# Side-chain replacements in a minibinder against a betaproteobacterial HMA domain-containing protein

Target, an HMA domain-containing protein from Betaproteobacteria: MPETIFHIPTMRTQDDADAVMFELQDLPCVNQADVHLAEQTAWISHTAMIAPEDLAAALAEAGYEARVQGA

Starting minibinder, 74 residues: SPPLHPPVKALFEEYLRRIRQHIEADRSVEGPLRELRRRLRRLMPSPAGVEPQVARMRRFAGYARQYVAAARAA

Co-folded model of the target and the binder:
Amino acid sequence: MPETIFHIPTMRTQDDADAVMFELQDLPCVNQADVHLAEQTAWISHTAMIAPEDLAAALAEAGYEARVQGA
Amino acid sequence: SPPLHPPVKALFEEYLRRIRQHIEADRSVEGPLRELRRRLRRLMPSPAGVEPQVARMRRFAGYARQYVAAARAA
């Protein structure tokens, strides 16, 4: 199962983390998401049918710039 | 790129907070969800979009319950 980890520098509060989770949980082809406010990261398990760029674009539409971590 | 600040985005941010607060207080989220539905009907151009957004917020409530429960167990 493909996994993507994002760094999200504008995710600073629990409200931000809830908003990020809200966006990720409803995306097609996302299996599981976990948001870590202290590290400003999101971990996503997903199928190959959605690319990391598509995940980042969805977060950008919600107002959260996401950069792939560990690439 | 500059952020978009539509009235619907602000409404979702408000209800994410209210849903979390209700879950933390062991209160039903159906009240906030009914209020969200009412407000979305006033803001959205099509009634067809309202129920999908309420269902999306209900799914968030389900995930938030899991995180709150895990935090209490730790």

The site comprised an acidic helical stretch of the target, Q14 to D26, and neighboring strand residues including D34. Binder residues F12 and L16 in helix 1 and R56, M57 and F60 in helix 3 surrounded target F22, while binder arginines paired with target D15, D18, E23 and D26.

All structures and effects on binding described here were computed rather than measured. Each mutant was compared with its parent, the best design up to that point.

## 1. R59K and F60L

The R59K/F60L mutant was disfavored by the calculation. In the parent's helix 3, R59 formed a salt bridge with target D26, and F60 lay against target D18 and F22. The mutant could not be placed reliably, and the effects of shortening the cation and removing the ring were inseparable.

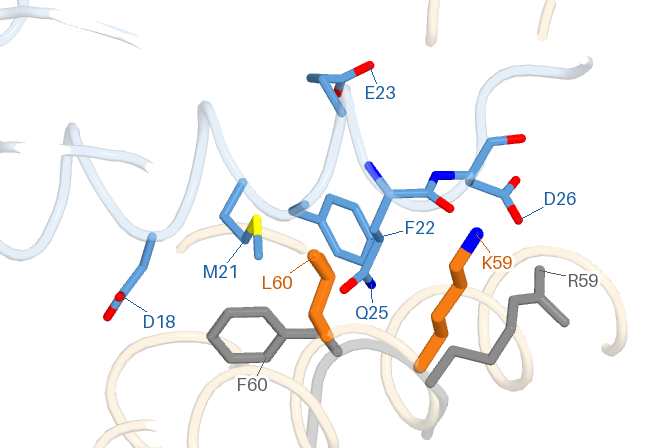
R59K and F60L overlaid on the parent's pose near target D18, F22 and D26, with old side chains gray, new ones orange and target residues blue. The close-ups each come from a single predicted structure, whose polar contacts are dashed; some don't hold up in repeat predictions, and the text doesn't count them.

## 2. R56L and Y63Q

Together, R56L and Y63Q were predicted to destabilize the complex. Binder R56 had touched target F22 and paired with E23 and D26, while binder Y63, farther along helix 3, met target M21 and Q25. No dependable pose emerged; losing either the charge or the aromatic surface could have been responsible.

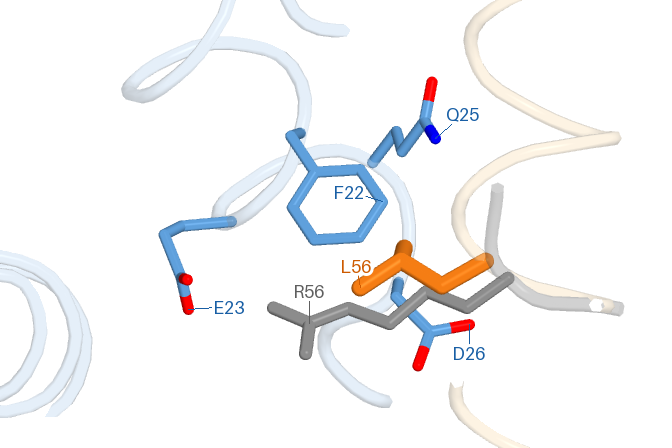
R56L superimposed on the parent's pose beside target F22, E23 and D26.

## 3. F60E and Y63N

Combining F60E with Y63N was expected to reduce affinity. Helix 3 lost the rings that had covered target D18, F22, M21 and Q25, and the binding geometry became uncertain. A carboxylate near target D18 may also have been repelled.

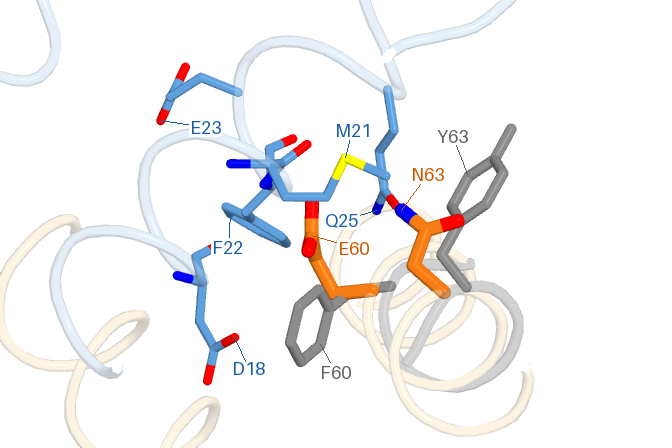
F60E and Y63N on the parent's pose, with target D18, M21, F22 and Q25.

## 4. F60Q

The calculation disfavored F60Q. Although the mutant had no reliable pose, this single replacement suggested that a polar amide, even without a charge, was a poor substitute for the phenyl ring against target D18 and F22. The starting design remained the parent.

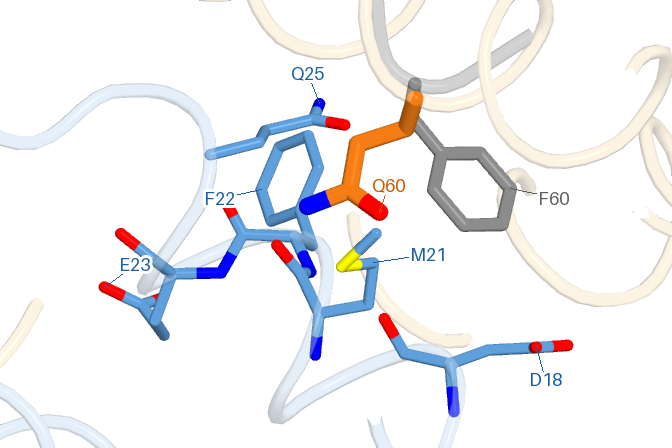
F60Q overlaid on the parent's pose near target D18, M21 and F22.

## 5. E13R

E13R was predicted to stabilize the complex greatly and was carried forward. In helix 1, E13 had made no persistent target contact, whereas R13 hydrogen-bonded to target Y64. Binder R56 also gained a hydrogen bond to the target F22 backbone, and binder Y63 lost contact with target Q25. Beyond its longer reach, arginine probably complemented the acidic surface better than glutamate.

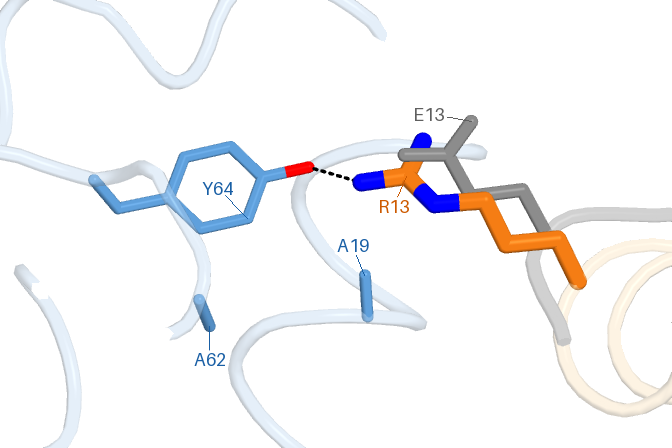
E13R with target A19, A62 and Y64.

## 6. R56D

R56D was expected to reduce affinity sharply. The parent's arginine lay against target F22, bonded to its backbone and formed salt bridges with E23 and D26. The mutant's placement was uncertain, but a short, negative side chain would plausibly forfeit these interactions and repel both carboxylates.

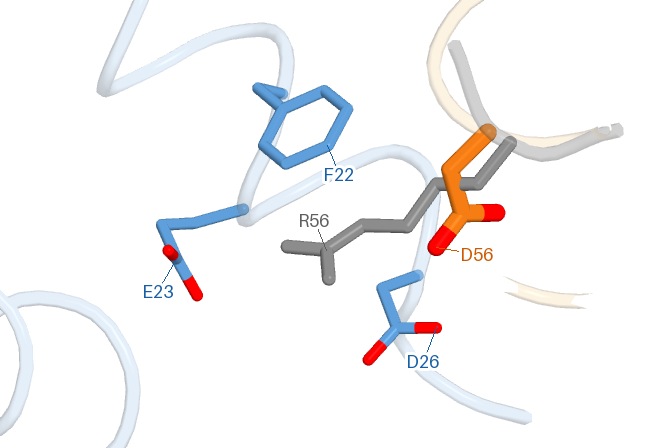
R56D on the parent's pose beside target F22, E23 and D26.

## 7. F12V and R20Y

The F12V/R20Y mutant was strongly disfavored by the calculation. In helix 1, F12 had contacted target F22, and R20 had rested against target Q14 while pairing with D18. Valine offered less nonpolar surface and tyrosine no positive charge, but no trustworthy pose was obtained and neither replacement was tested alone.

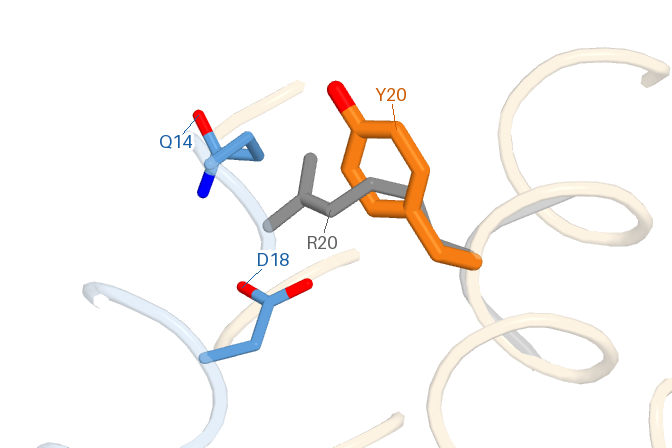
R20Y superimposed on the parent's pose near target Q14 and D18.

## 8. S1Y

S1Y was predicted to destabilize the complex. Neither side chain at the binder's N-terminal loop engaged the target consistently. The only contact change was an added backbone hydrogen bond from binder R56 to target Q25, which did not explain the result.

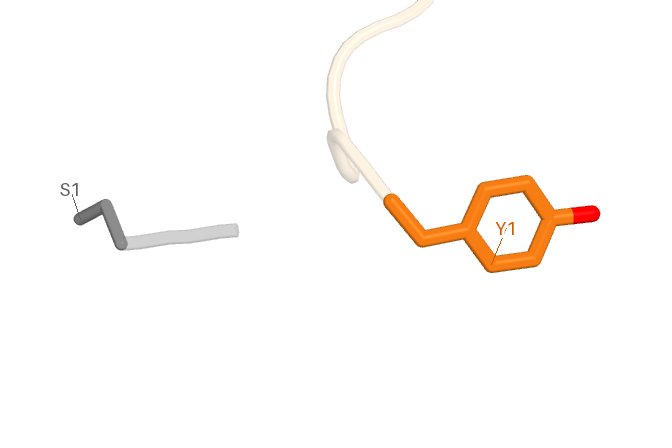
S1Y with the parent laid onto the mutant's pose and no target residue close enough to draw.

## 9. R13I and Y63D

A large reduction in affinity was expected for R13I with Y63D. In this parent, R13 hydrogen-bonded to target Y64, while Y63 touched target M21 and bonded to D34. The mutant could not be positioned with confidence. Removing a cation and adding an anion near target D34 probably both suited the acidic site poorly.

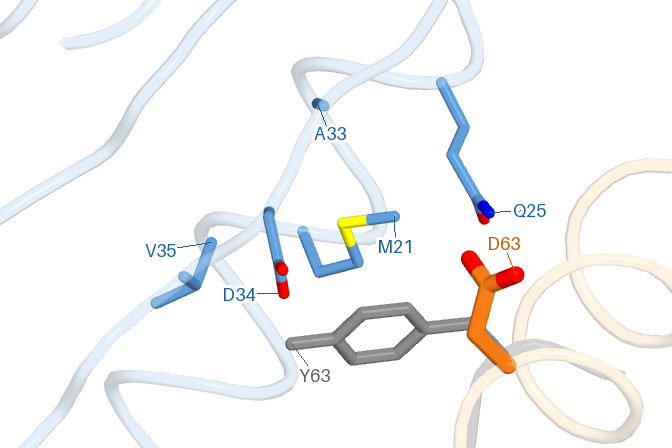
Y63D on the parent's pose, with target M21, D34 and V35.

## 10. P52Y

P52Y was favored by the calculation, and this mutant became the parent. The proline in helix 3 had lacked a lasting target contact; tyrosine leaned against target D26 and hydrogen-bonded to it. Its long, hydroxyl-tipped side chain apparently extended the edge of the interface.

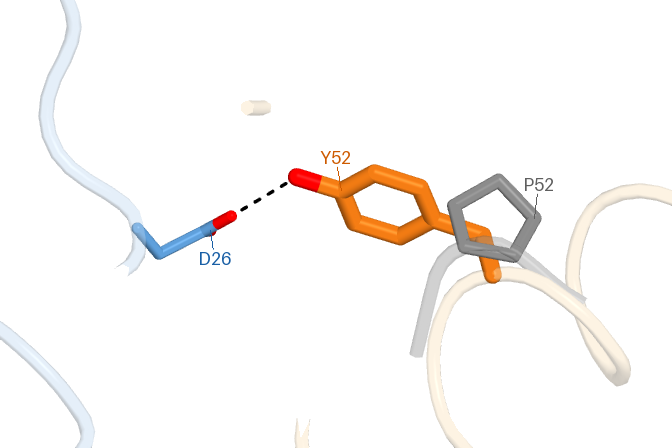
P52Y beside target D26.

## 11. L16F

L16F was predicted to destabilize the complex severely. Both side chains reached from helix 1 to target D18, A19 and F22. Binder R13 and R17 even gained contact with target D15, and binder R59 paired with target D26. These gains did not account for the outcome, although the rigid ring may have fitted poorly in a space suited to leucine.

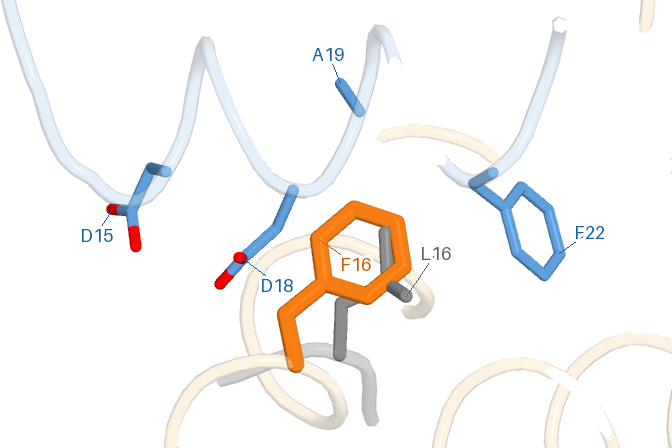
L16F among target D15, D18, A19 and F22.

## 12. L16M

L16M was expected to reduce affinity. Methionine retained the contacts with target D18, A19 and F22, and binder F60 gained one with F22. Taken with L16F, this suggested that position 16 depended on leucine's branched shape as well as its hydrophobicity.

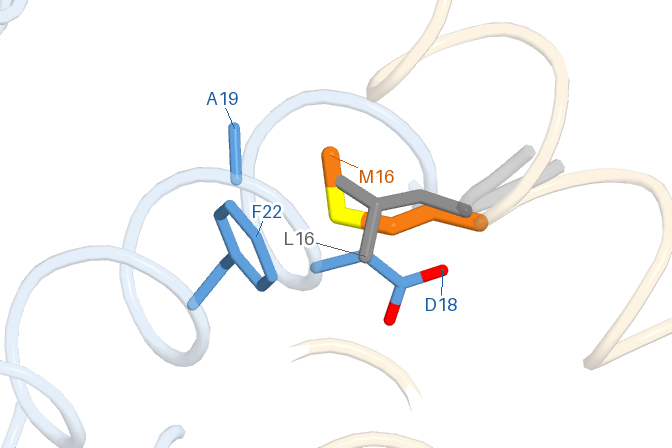
L16M with target D18, A19 and F22.

## 13. Y52R and M57V

The calculation disfavored Y52R combined with M57V, both in helix 3. Despite its charge, R52 did not keep the tyrosine's hold on target D26, which paired with binder R59. V57 still touched target F22, but binder L16 lost target A19, and binder R56 lost its bond to the F22 backbone. Either replacement could have contributed.

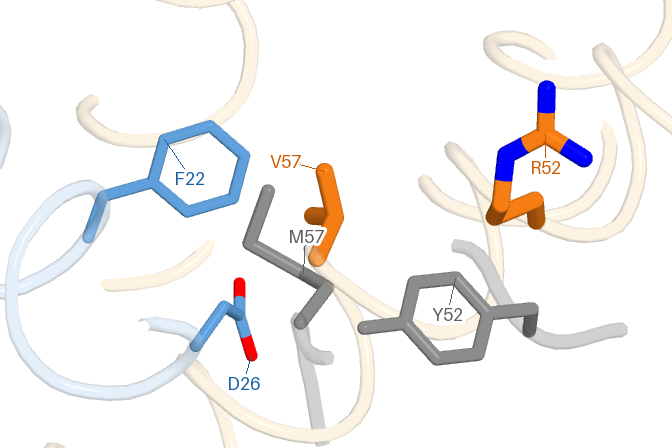
Y52R and M57V near target F22 and D26.

## 14. F12I and Y67N

F12I with Y67N was expected to enhance affinity greatly, and both replacements were retained. Binder I12 preserved the contact with target F22. In helix 3, Y67 no longer held its initial hydrogen bond to target D34, and N67 only grazed target Q14, D34 and V35. Smaller side chains may have let the helices settle better, but the contacts gave no clear explanation and neither replacement could be credited alone.

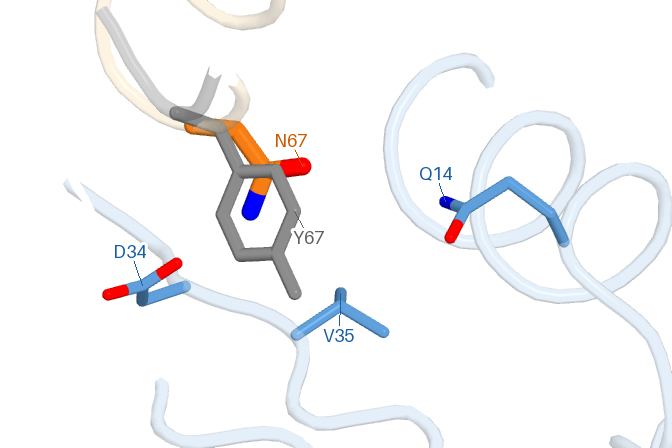
Y67N with target Q14, D34 and V35.

## 15. L16M and Y63R

The L16M/Y63R pair was predicted to destabilize the complex markedly. M16 kept leucine's partners. R63 remained against target M21 but exchanged the tyrosine's hydrogen bonds to target D34 and the V35 backbone for a D34 salt bridge and a bond to the A33 backbone. Among other shifts, binder Y52 released target D26, and binder R59 switched from the target Q25 backbone to D26.

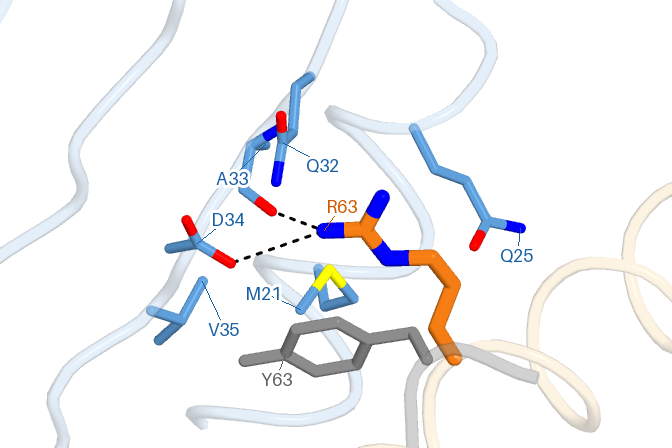
Y63R in the double mutant, with target M21, A33, D34 and V35.

## 16. R56I

R56I was disfavored by the calculation. Isoleucine contacted target F22 and Q25 but lacked arginine's salt bridge to D26 and hydrogen bond to the F22 backbone. A new bond from binder Y52 to the target D26 backbone apparently did not compensate, suggesting that nonpolar contact alone was insufficient at position 56.

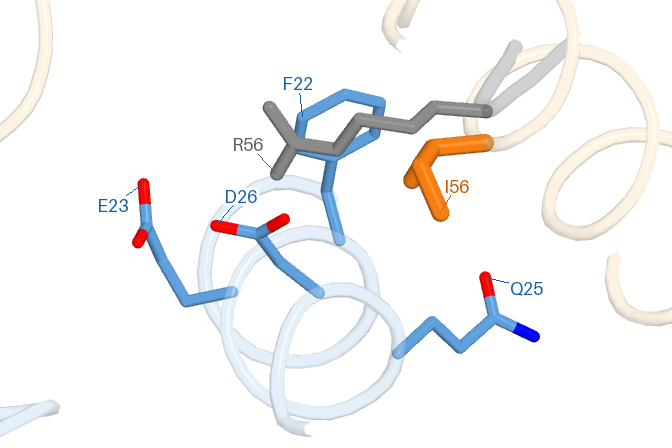
R56I beside target F22, E23, Q25 and D26.

## 17. Y63R

Y63R alone was expected to reduce affinity. Arginine again engaged target D34 and the A33 backbone, but the tyrosine's contact with M21 and bond to the V35 backbone were lost. A salt bridge seemed a poor exchange for the ring and hydroxyl. The penalty was smaller than in mutant 15, implying an additional cost there from L16M.

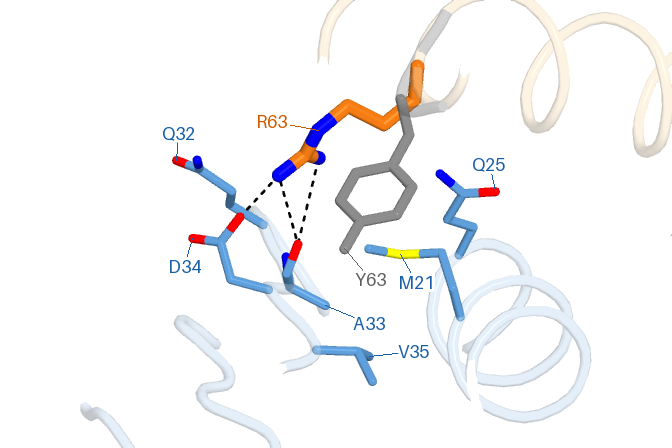
Y63R as a single replacement, with target M21, A33, D34 and V35.

## Final design and preferences of the target

Mutant 14 ranked best overall. It carried F12I, E13R, P52Y and Y67N and was strongly favored over the starting design by the calculation.

Final sequence: SPPLHPPVKALIREYLRRIRQHIEADRSVEGPLRELRRRLRRLMPSPAGVEYQVARMRRFAGYARQNVAAARAA

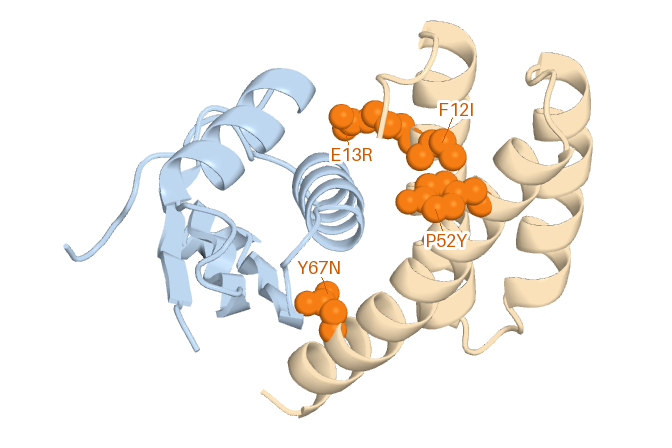
The final complex, with the target pale blue, the binder pale orange and side chains differing from the start as orange spheres.

The predictions favored a hydrophobic center around target A19, M21 and F22, supplied by binder I12, L16, M57 and F60. Leucine was preferred to phenylalanine or methionine at position 16, and phenylalanine to glutamine at 60.

Around this center, they favored arginines facing carboxylates. In the final model, binder R13, R17, R20 and R56 paired with target D16, D15, D18 and D26, respectively, with single replacements supporting positions 13 and 56. Tyrosines combined surface contact with hydrogen bonding at the edges: binder Y52 at target D26, and binder Y63 at target M21, D34 and V35. The smaller I12 and N67 were supported only as a pair.

The calculations argued against acidic side chains facing this surface, against removing the charge at binder position 56, and against giving up the rings at 60 and 63. Added contacts or salt bridges did not by themselves ensure higher predicted affinity.